The target is Pesticidal crystal protein Cry22Aa Ig-like domain-containing protein, from an unclassified Carnobacterium.

Its sequence, possibly a single domain: MEKTFQTNELTTPVIEAGNIELRVGESYDLLVGVTAVDSSGKDISRELEVENGIDVHKEGIYSVHYSIRDSSGCKVTKTVRAKVS

Our starting nanobody, numbered sequentially along the chain: QVQLVESGGGLVQTGDSLRLSCAASGRIDDDFLMGWFRQAPGKERELVAAIHEKENVEYYADFAKGRFTISRDNAKNMLYLRMSSLKPEDTAVYYCAAQPRRDRFPRKLYFEYWGQGTQVTVSS

Here is the predicted structure of the unmutated complex.
């Protein structure tokens, strides 16, 4: 958490990620097309982490969690949906 | 106009769990950023967790990671903070806060509406 303020103000990174469509058995990379910028606009996408429980051999809807830490250590998570069909 | 009323605070023991609730009323929807802040005596108010339901974005301070979970029930206009593995250093007044989205993608977030707070005290 950045300590430049003693008020209700919060500075955060921004994760840009969309929902994902996969076909059964498809090879995939969850970081393709996903970006993150810090509060100053600097690209920090290389620091992204992703957590998921996708079984690409089983049709269904899965949650995908992208996360990143800003310089203050605050964790930001963006959750999207992955459809396997 | 948004009003926020916290509840669920109290005195608990180290290691206990507690769920804070925030009842929101007025013109509030899923495009609001909502969150929990806390302030211990002699300390600055600090973020605990925040959630933007429409964008599926959650924020957690480092001390909250793995122990606290924020959630929102839009049908009931309720915001929750589930706290587990509580420690004496979690003792504070906890505030519910809300901000309408004024900028589409703001890098600084300013919480406009605040509750009056609920006291959480964790004894050893």
């Amino acid at each position: 958490m950045e300590k430049t303020f003693q008020t209700n103000e919060l500075t955060t990174p921004v994760i840009e990620a969309g929902n994902i469509e996969l076909r059964v058995g498809e090879s995939y990379d969850l970081l393709v097309g996903v970006t993150a910028v810090d509060s100053s606009g600097k690209d920090i996408s290389r620091e992204l982490e992703v957590e998921n429980g996708i079984d690409v051999h089983k049709e269904g809807i899965y949650s995908v969690h992208y996360s990143i830490r800003d310089s203050s250590g605050c964790k930001v998570t963006k959750t999207v949906r992955a459809k396997v069909s | 106009q948004v009003q926020l009323v916290e509840s669920g605070g109290g005195l608990v023991q180290t290691g206990d769990s507690l769920r804070l609730s925030c009842a929101a009323s007025g013109r509030i929807d899923d495009d609001f950023l909502m969150g929990w802040f806390r302030q211990a005596p002699g300390k600055e108010r600090e973020l605990v967790a925040a959630i933007h339901e429409k964008e599926n974005v959650e924020y957690y301070a480092d001390f909250a990671k793995g122990r606290f979970t924020i959630s929102r029930d839009n049908a009931k206009n309720m915001l929750y903070l589930r706290m587990s593995s509580l420690k004496p250093e979690d003792t504070a007044v906890y505030y519910c806060a809300a901000q309408p989205r004024r900028d589409r993608f703001p890098r600084k977030l300013y919480f406009e509406y605040w509750g009056q707070g609920t006291q959480v005290t964790v004894s050893s």

Every structure and binding effect here is computed, not measured.

## Design 1: position 58

We begin in the binder's CDR2 loop with glutamate 58 to tyrosine, and the predicted effect is strongly negative. Glu58 makes a backbone hydrogen bond with target Thr77, while the mutant has no reliable placement. Tyrosine offers the same backbone, so that bond alone cannot explain the loss.

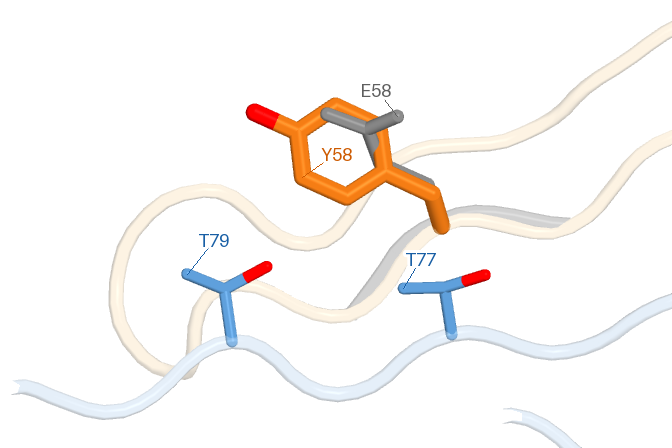
Glutamate 58 (old side chain, gray) to tyrosine (new, orange), overlaid on the earlier pose beside target Thr77 and Thr79 (blue). In every panel, a dashed line is a polar contact in that particular model; some don't hold up in repeat predictions, and the text doesn't count them.

## Design 2: positions 107 and 109

In CDR3, arginine 107 to lysine with leucine 109 to arginine scores far below the start. Originally, binder Arg107 and Leu109 form backbone hydrogen bonds with target Thr12 and Leu10, respectively. Now the model finds no convincing complex, and either mutation could be responsible.

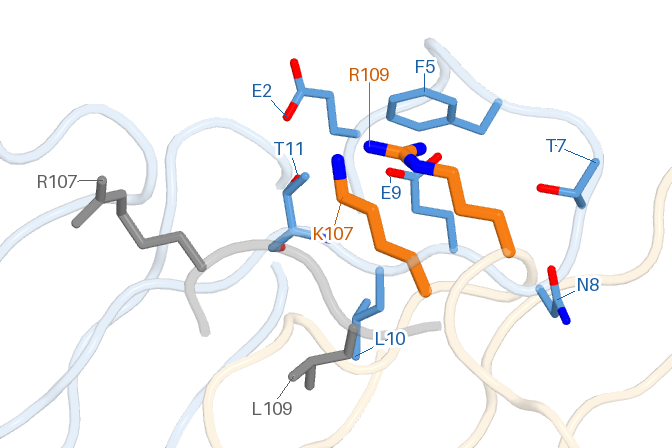
Arginine 107 to lysine and leucine 109 to arginine, overlaid near target Glu9, Leu10 and Thr11.

## Design 3: position 109

Leucine 109 to arginine alone is predicted to bind far more weakly than the start, so this mutation suffices. Leucine rests against target Leu10, whereas arginine leaves the docking uncertain. A charge probably suits that greasy contact poorly.

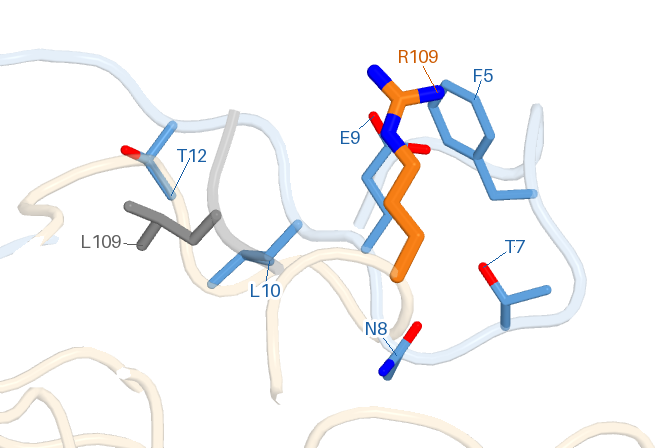
Leucine 109 to arginine, overlaid near target Phe5, Leu10 and Thr12.

## Design 4: position 107

Arginine 107 to leucine scores about level with the start. The backbone bond to target Thr12 survives, packing against target Ser39 goes, and binder Leu109 picks up contact with Thr12. The positive charge looks dispensable here.

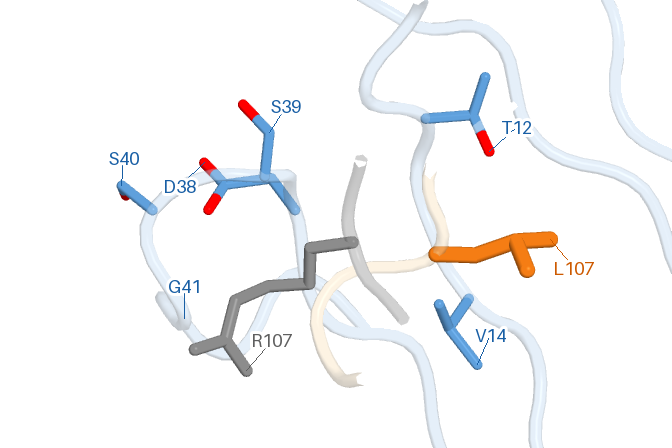
Arginine 107 to leucine, near target Thr12 and Ser39.

## Design 5: positions 107 and 111

Pair arginine 107 to tyrosine with phenylalanine 111 to valine, and the predicted effect is roughly neutral. Tyr107 keeps the bond to target Thr12. Val111 only grazes target Asn8, where Phe111 made backbone hydrogen bonds, and binder Glu55 loses a hydrogen bond to target Lys78. These losses are either cheap or somehow offset.

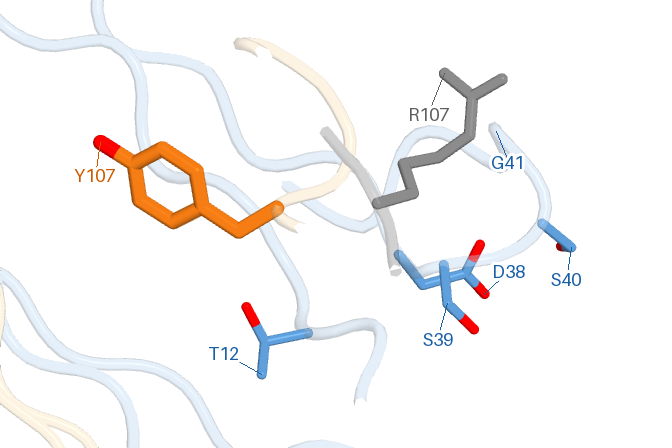
Arginine 107 to tyrosine, near target Thr12 and Ser39.

## Design 6: position 107

Arginine 107 to glutamine leaves predicted binding essentially unchanged. Glutamine trades the contacts with target Thr12 and Ser39 for packing against Val14. This position seems to accept quite different side chains.

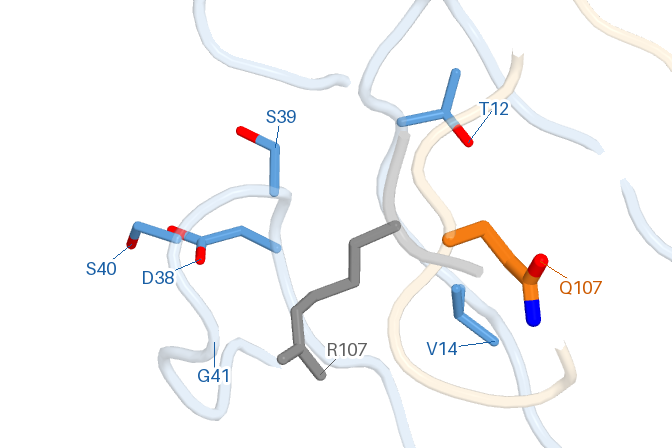
Arginine 107 to glutamine, near target Thr12, Val14 and Ser39.

## Design 7: positions 57 and 109

Valine 57 to isoleucine with leucine 109 to arginine is much less likely to bind, by the model. The original residues lie against target Lys78 and Leu10, and the mutant cannot be placed reliably. Arg109 does that unaided, so we learn little about isoleucine.

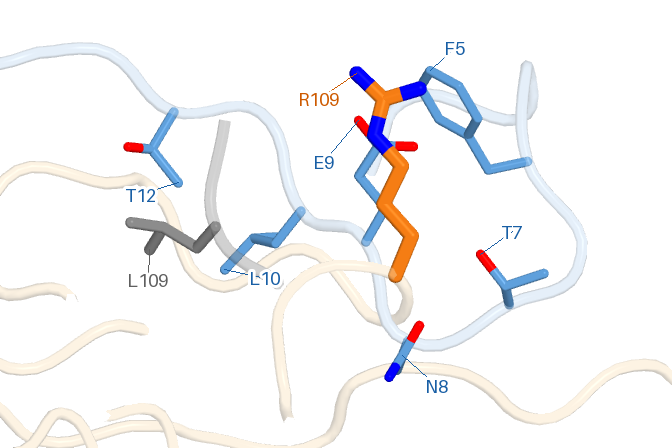
Leucine 109 to arginine, overlaid near target Glu9 and Leu10.

## Design 8: positions 56 and 109

Asparagine 56 to serine with leucine 109 to serine scores far below the start, which is still the best design so far. Asn56 and Leu109 supply backbone bonds and packing at target Thr79 and Leu10, respectively. The mutant has no dependable pose. Serine may be too small at either site, but we cannot separate them.

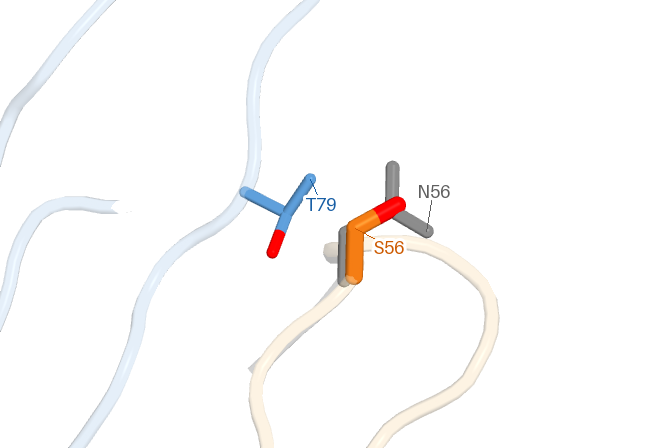
Asparagine 56 to serine, overlaid beside target Thr79.

## Design 9: positions 107 and 110

Arginine 107 to tyrosine with tyrosine 110 to threonine is predicted to bind more tightly than the start. Packing by residue 110 shifts from target Asn8 to Glu9. Tyr107 now only brushes target Thr12, Ser39 and nearby residues, and binder Asp62 stops packing against target Gly73. These contacts do not explain the gain, and neither mutation is tested alone. We carry both forward.

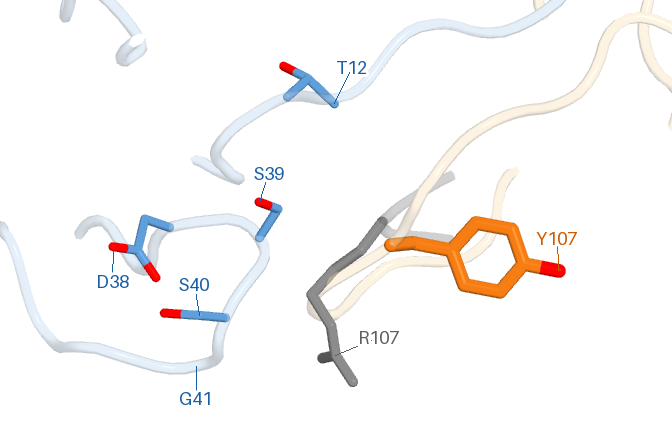
Arginine 107 to tyrosine, near target Thr12, Asp38 and Ser39.

## Design 10: position 56

On this new background, asparagine 56 to arginine has a large negative predicted effect. Asparagine sits against target Thr79 and bonds to its backbone, but arginine yields no trustworthy complex. Perhaps a long, charged side chain disturbs the pairing with this target strand.

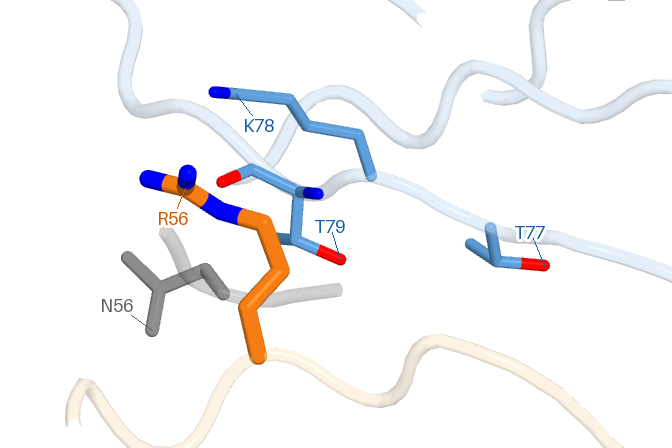
Asparagine 56 to arginine, overlaid near target Thr77, Lys78 and Thr79.

## Design 11: position 58

Glutamate 58 to lysine scores far below the best design so far. The pose becomes uncertain, and with it the bond to target Thr77. Target Lys75 and Lys78 lie along that strand, so losing a nearby negative charge might explain both this result and the tyrosine one.

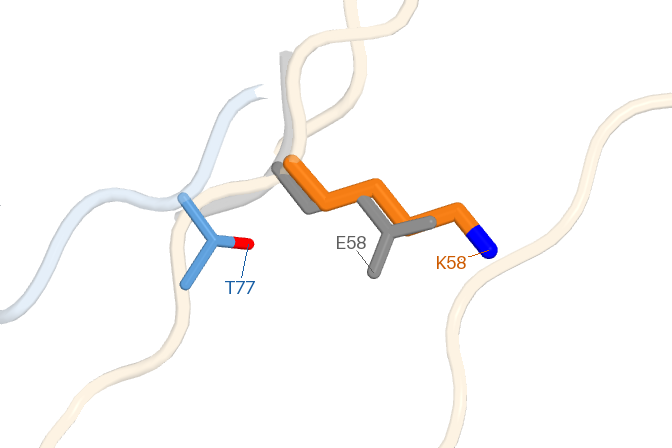
Glutamate 58 to lysine, beside target Thr77.

## Design 12: position 109

With leucine 109 to glutamate, the nanobody is predicted to bind much more weakly. Leucine's fit against target Leu10 gives way to an unsettled complex. Both charges have now fared badly, which suggests a need for hydrophobic packing.

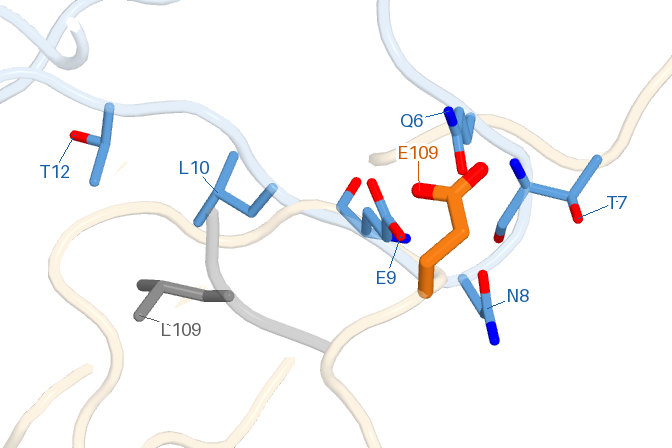
Leucine 109 to glutamate, overlaid near target Glu9, Leu10 and Thr12.

## Design 13: position 59

For tyrosine 59 to histidine, in CDR2, the predicted effect is strongly negative. Tyrosine spans target Leu10, Thr12 and Val76 in the best design so far, while histidine gives no reliable docking. Its smaller, more polar ring may match this largely nonpolar patch poorly.

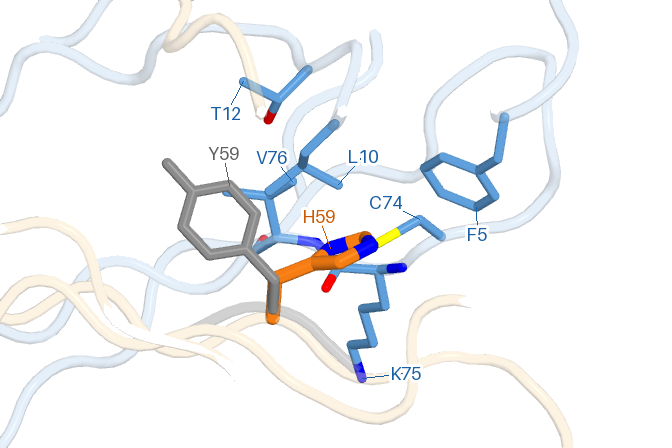
Tyrosine 59 to histidine, overlaid near target Leu10, Thr12 and Val76.

## Design 14: positions 56 and 110

Asparagine 56 to histidine with threonine 110 to asparagine makes binding far less likely, by the model. The old residues contact target Thr79 and Glu9, and the new ones cannot be placed with confidence. Every design replacing Asn56 has dropped sharply, though position 110 may contribute here.

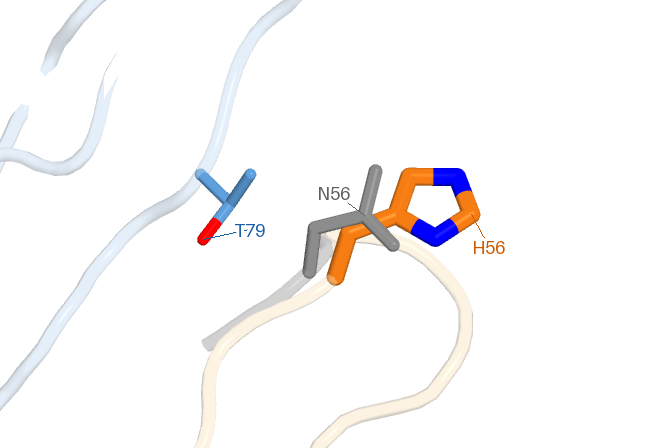
Asparagine 56 to histidine, overlaid beside target Thr79.

## Design 15: position 57

Valine 57 to glutamine scores far below the best design so far. Valine leans on target Lys78, plausibly along its hydrocarbon stem, and glutamine leaves the pose in doubt. A flexible polar residue may sacrifice both that packing and valine's preference for an extended backbone.

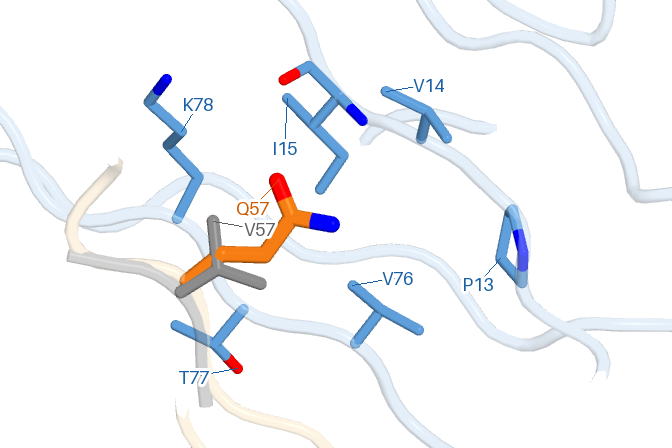
Valine 57 to glutamine, near target Val14, Val76 and Lys78.

## Design 16: positions 109 and 111

Leucine 109 to valine with phenylalanine 111 to alanine is predicted to bind more weakly. Valine preserves the backbone bond and packing with target Leu10, while alanine loses the bond to target Asn8 and finds no lasting contact. The drop is milder than with charged residues at 109, consistent with a hydrophobic preference, but we cannot assign it to either mutation.

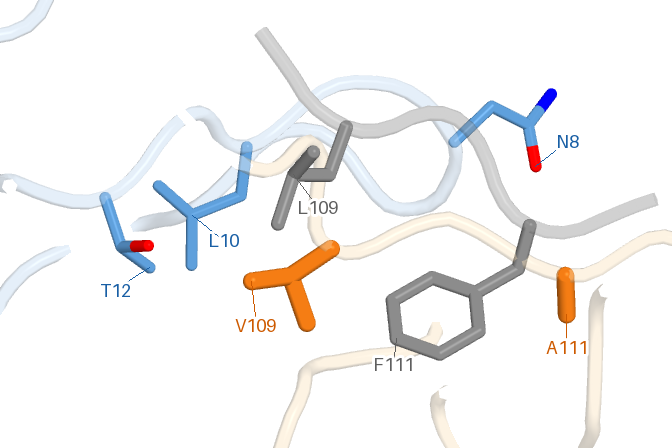
Leucine 109 to valine and phenylalanine 111 to alanine, near target Asn8, Leu10 and Thr12.

## Design 17: position 59

Tyrosine 59 to threonine scores above the best design so far, and we keep it. Of tyrosine's partners, target Leu10, Thr12 and Val76, only Val76 remains, so contacts alone do not explain the gain. Unlike tyrosine and histidine, threonine branches at its beta carbon, which may favor the extended backbone that pairs with the target strand.

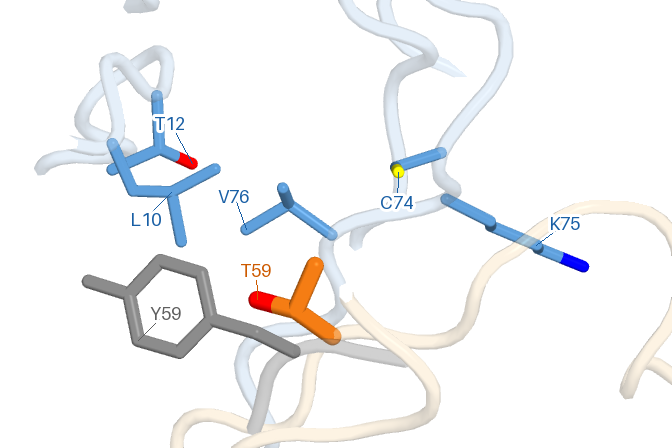
Tyrosine 59 to threonine, near target Leu10, Thr12 and Val76.

## Design 18: position 106

Proline 106 to leucine, in CDR3, has a negative predicted effect. Proline hardly reaches target Val14, and leucine merely skims Thr12 and Val14. With so little changing at the interface, the cost may come from losing proline's stiffening of the loop.

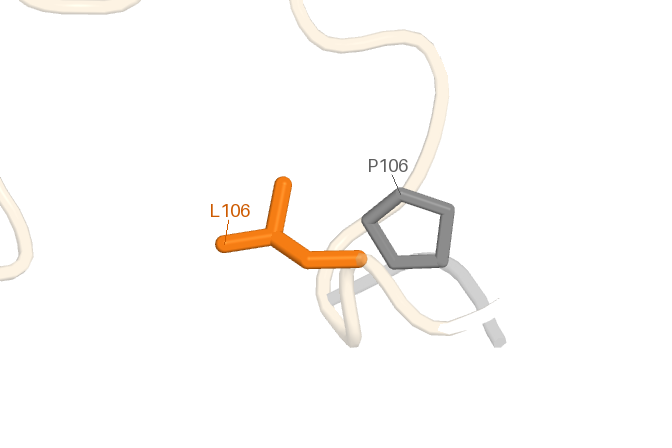
Proline 106 to leucine, with no target residue near enough to draw.

## Design 19: position 59

Threonine 59 to isoleucine is predicted to bind more tightly, and we keep it. Isoleucine holds on to target Val76 and regains Thr12, probably because it retains beta branching while adding nonpolar surface. In the binder's framework, Arg45 and Trp114 now pack against target Phe5, and Asp62 gains a backbone bond with target Gly73.

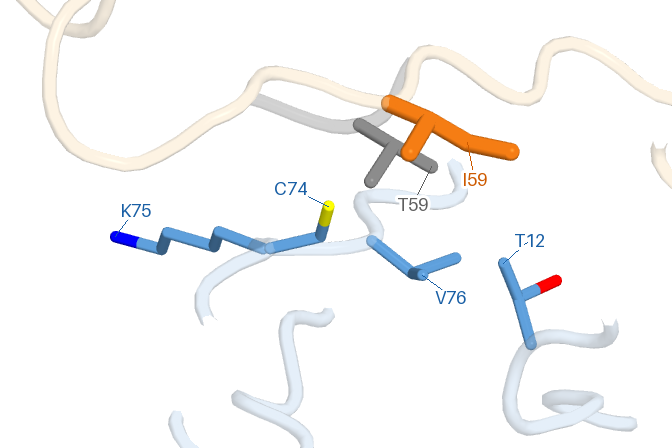
Threonine 59 to isoleucine, near target Thr12 and Val76.

## What the predictions favor

Design 19 is the best overall, carrying tyrosine 59 to isoleucine, arginine 107 to tyrosine and tyrosine 110 to threonine. It scores far above the start, with moderate confidence in its predicted interface.

Its sequence: QVQLVESGGGLVQTGDSLRLSCAASGRIDDDFLMGWFRQAPGKERELVAAIHEKENVEIYADFAKGRFTISRDNAKNMLYLRMSSLKPEDTAVYYCAAQPRRDRFPYKLTFEYWGQGTQVTVSS

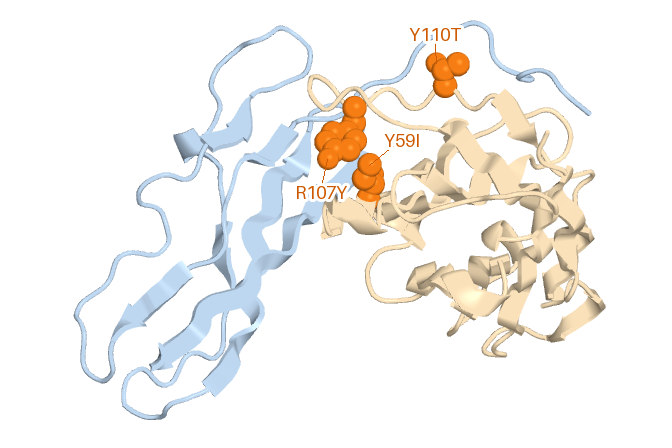
The final complex, with the target pale blue, the binder pale orange and the changed side chains as orange spheres.

So what does this target want? The predictions favor backbone pairing along two stretches. In the first, binder Asn56, Glu58 and Tyr60 bond to target Thr79, Thr77 and Lys75, flanked by salt bridges from binder Glu55 and Asp62 to target Lys78 and Arg69. Here the model prefers asparagine at 56, compact nonpolar valine at 57, acidic glutamate at 58 and a beta-branched residue at 59, with isoleucine the best of those tried.

In the second, binder Tyr107 and Leu109 bond to target Thr12 and Leu10 in the final complex, and binder Lys108 forms a salt bridge with target Glu9. The predictions favor hydrophobic leucine at 109 and proline at 106. Position 107 is permissive, and tyrosine there does well together with threonine at 110. The changes to avoid, by the model, are either charge at 109, histidine at 59, lysine or tyrosine at 58, glutamine at 57 and arginine at 56.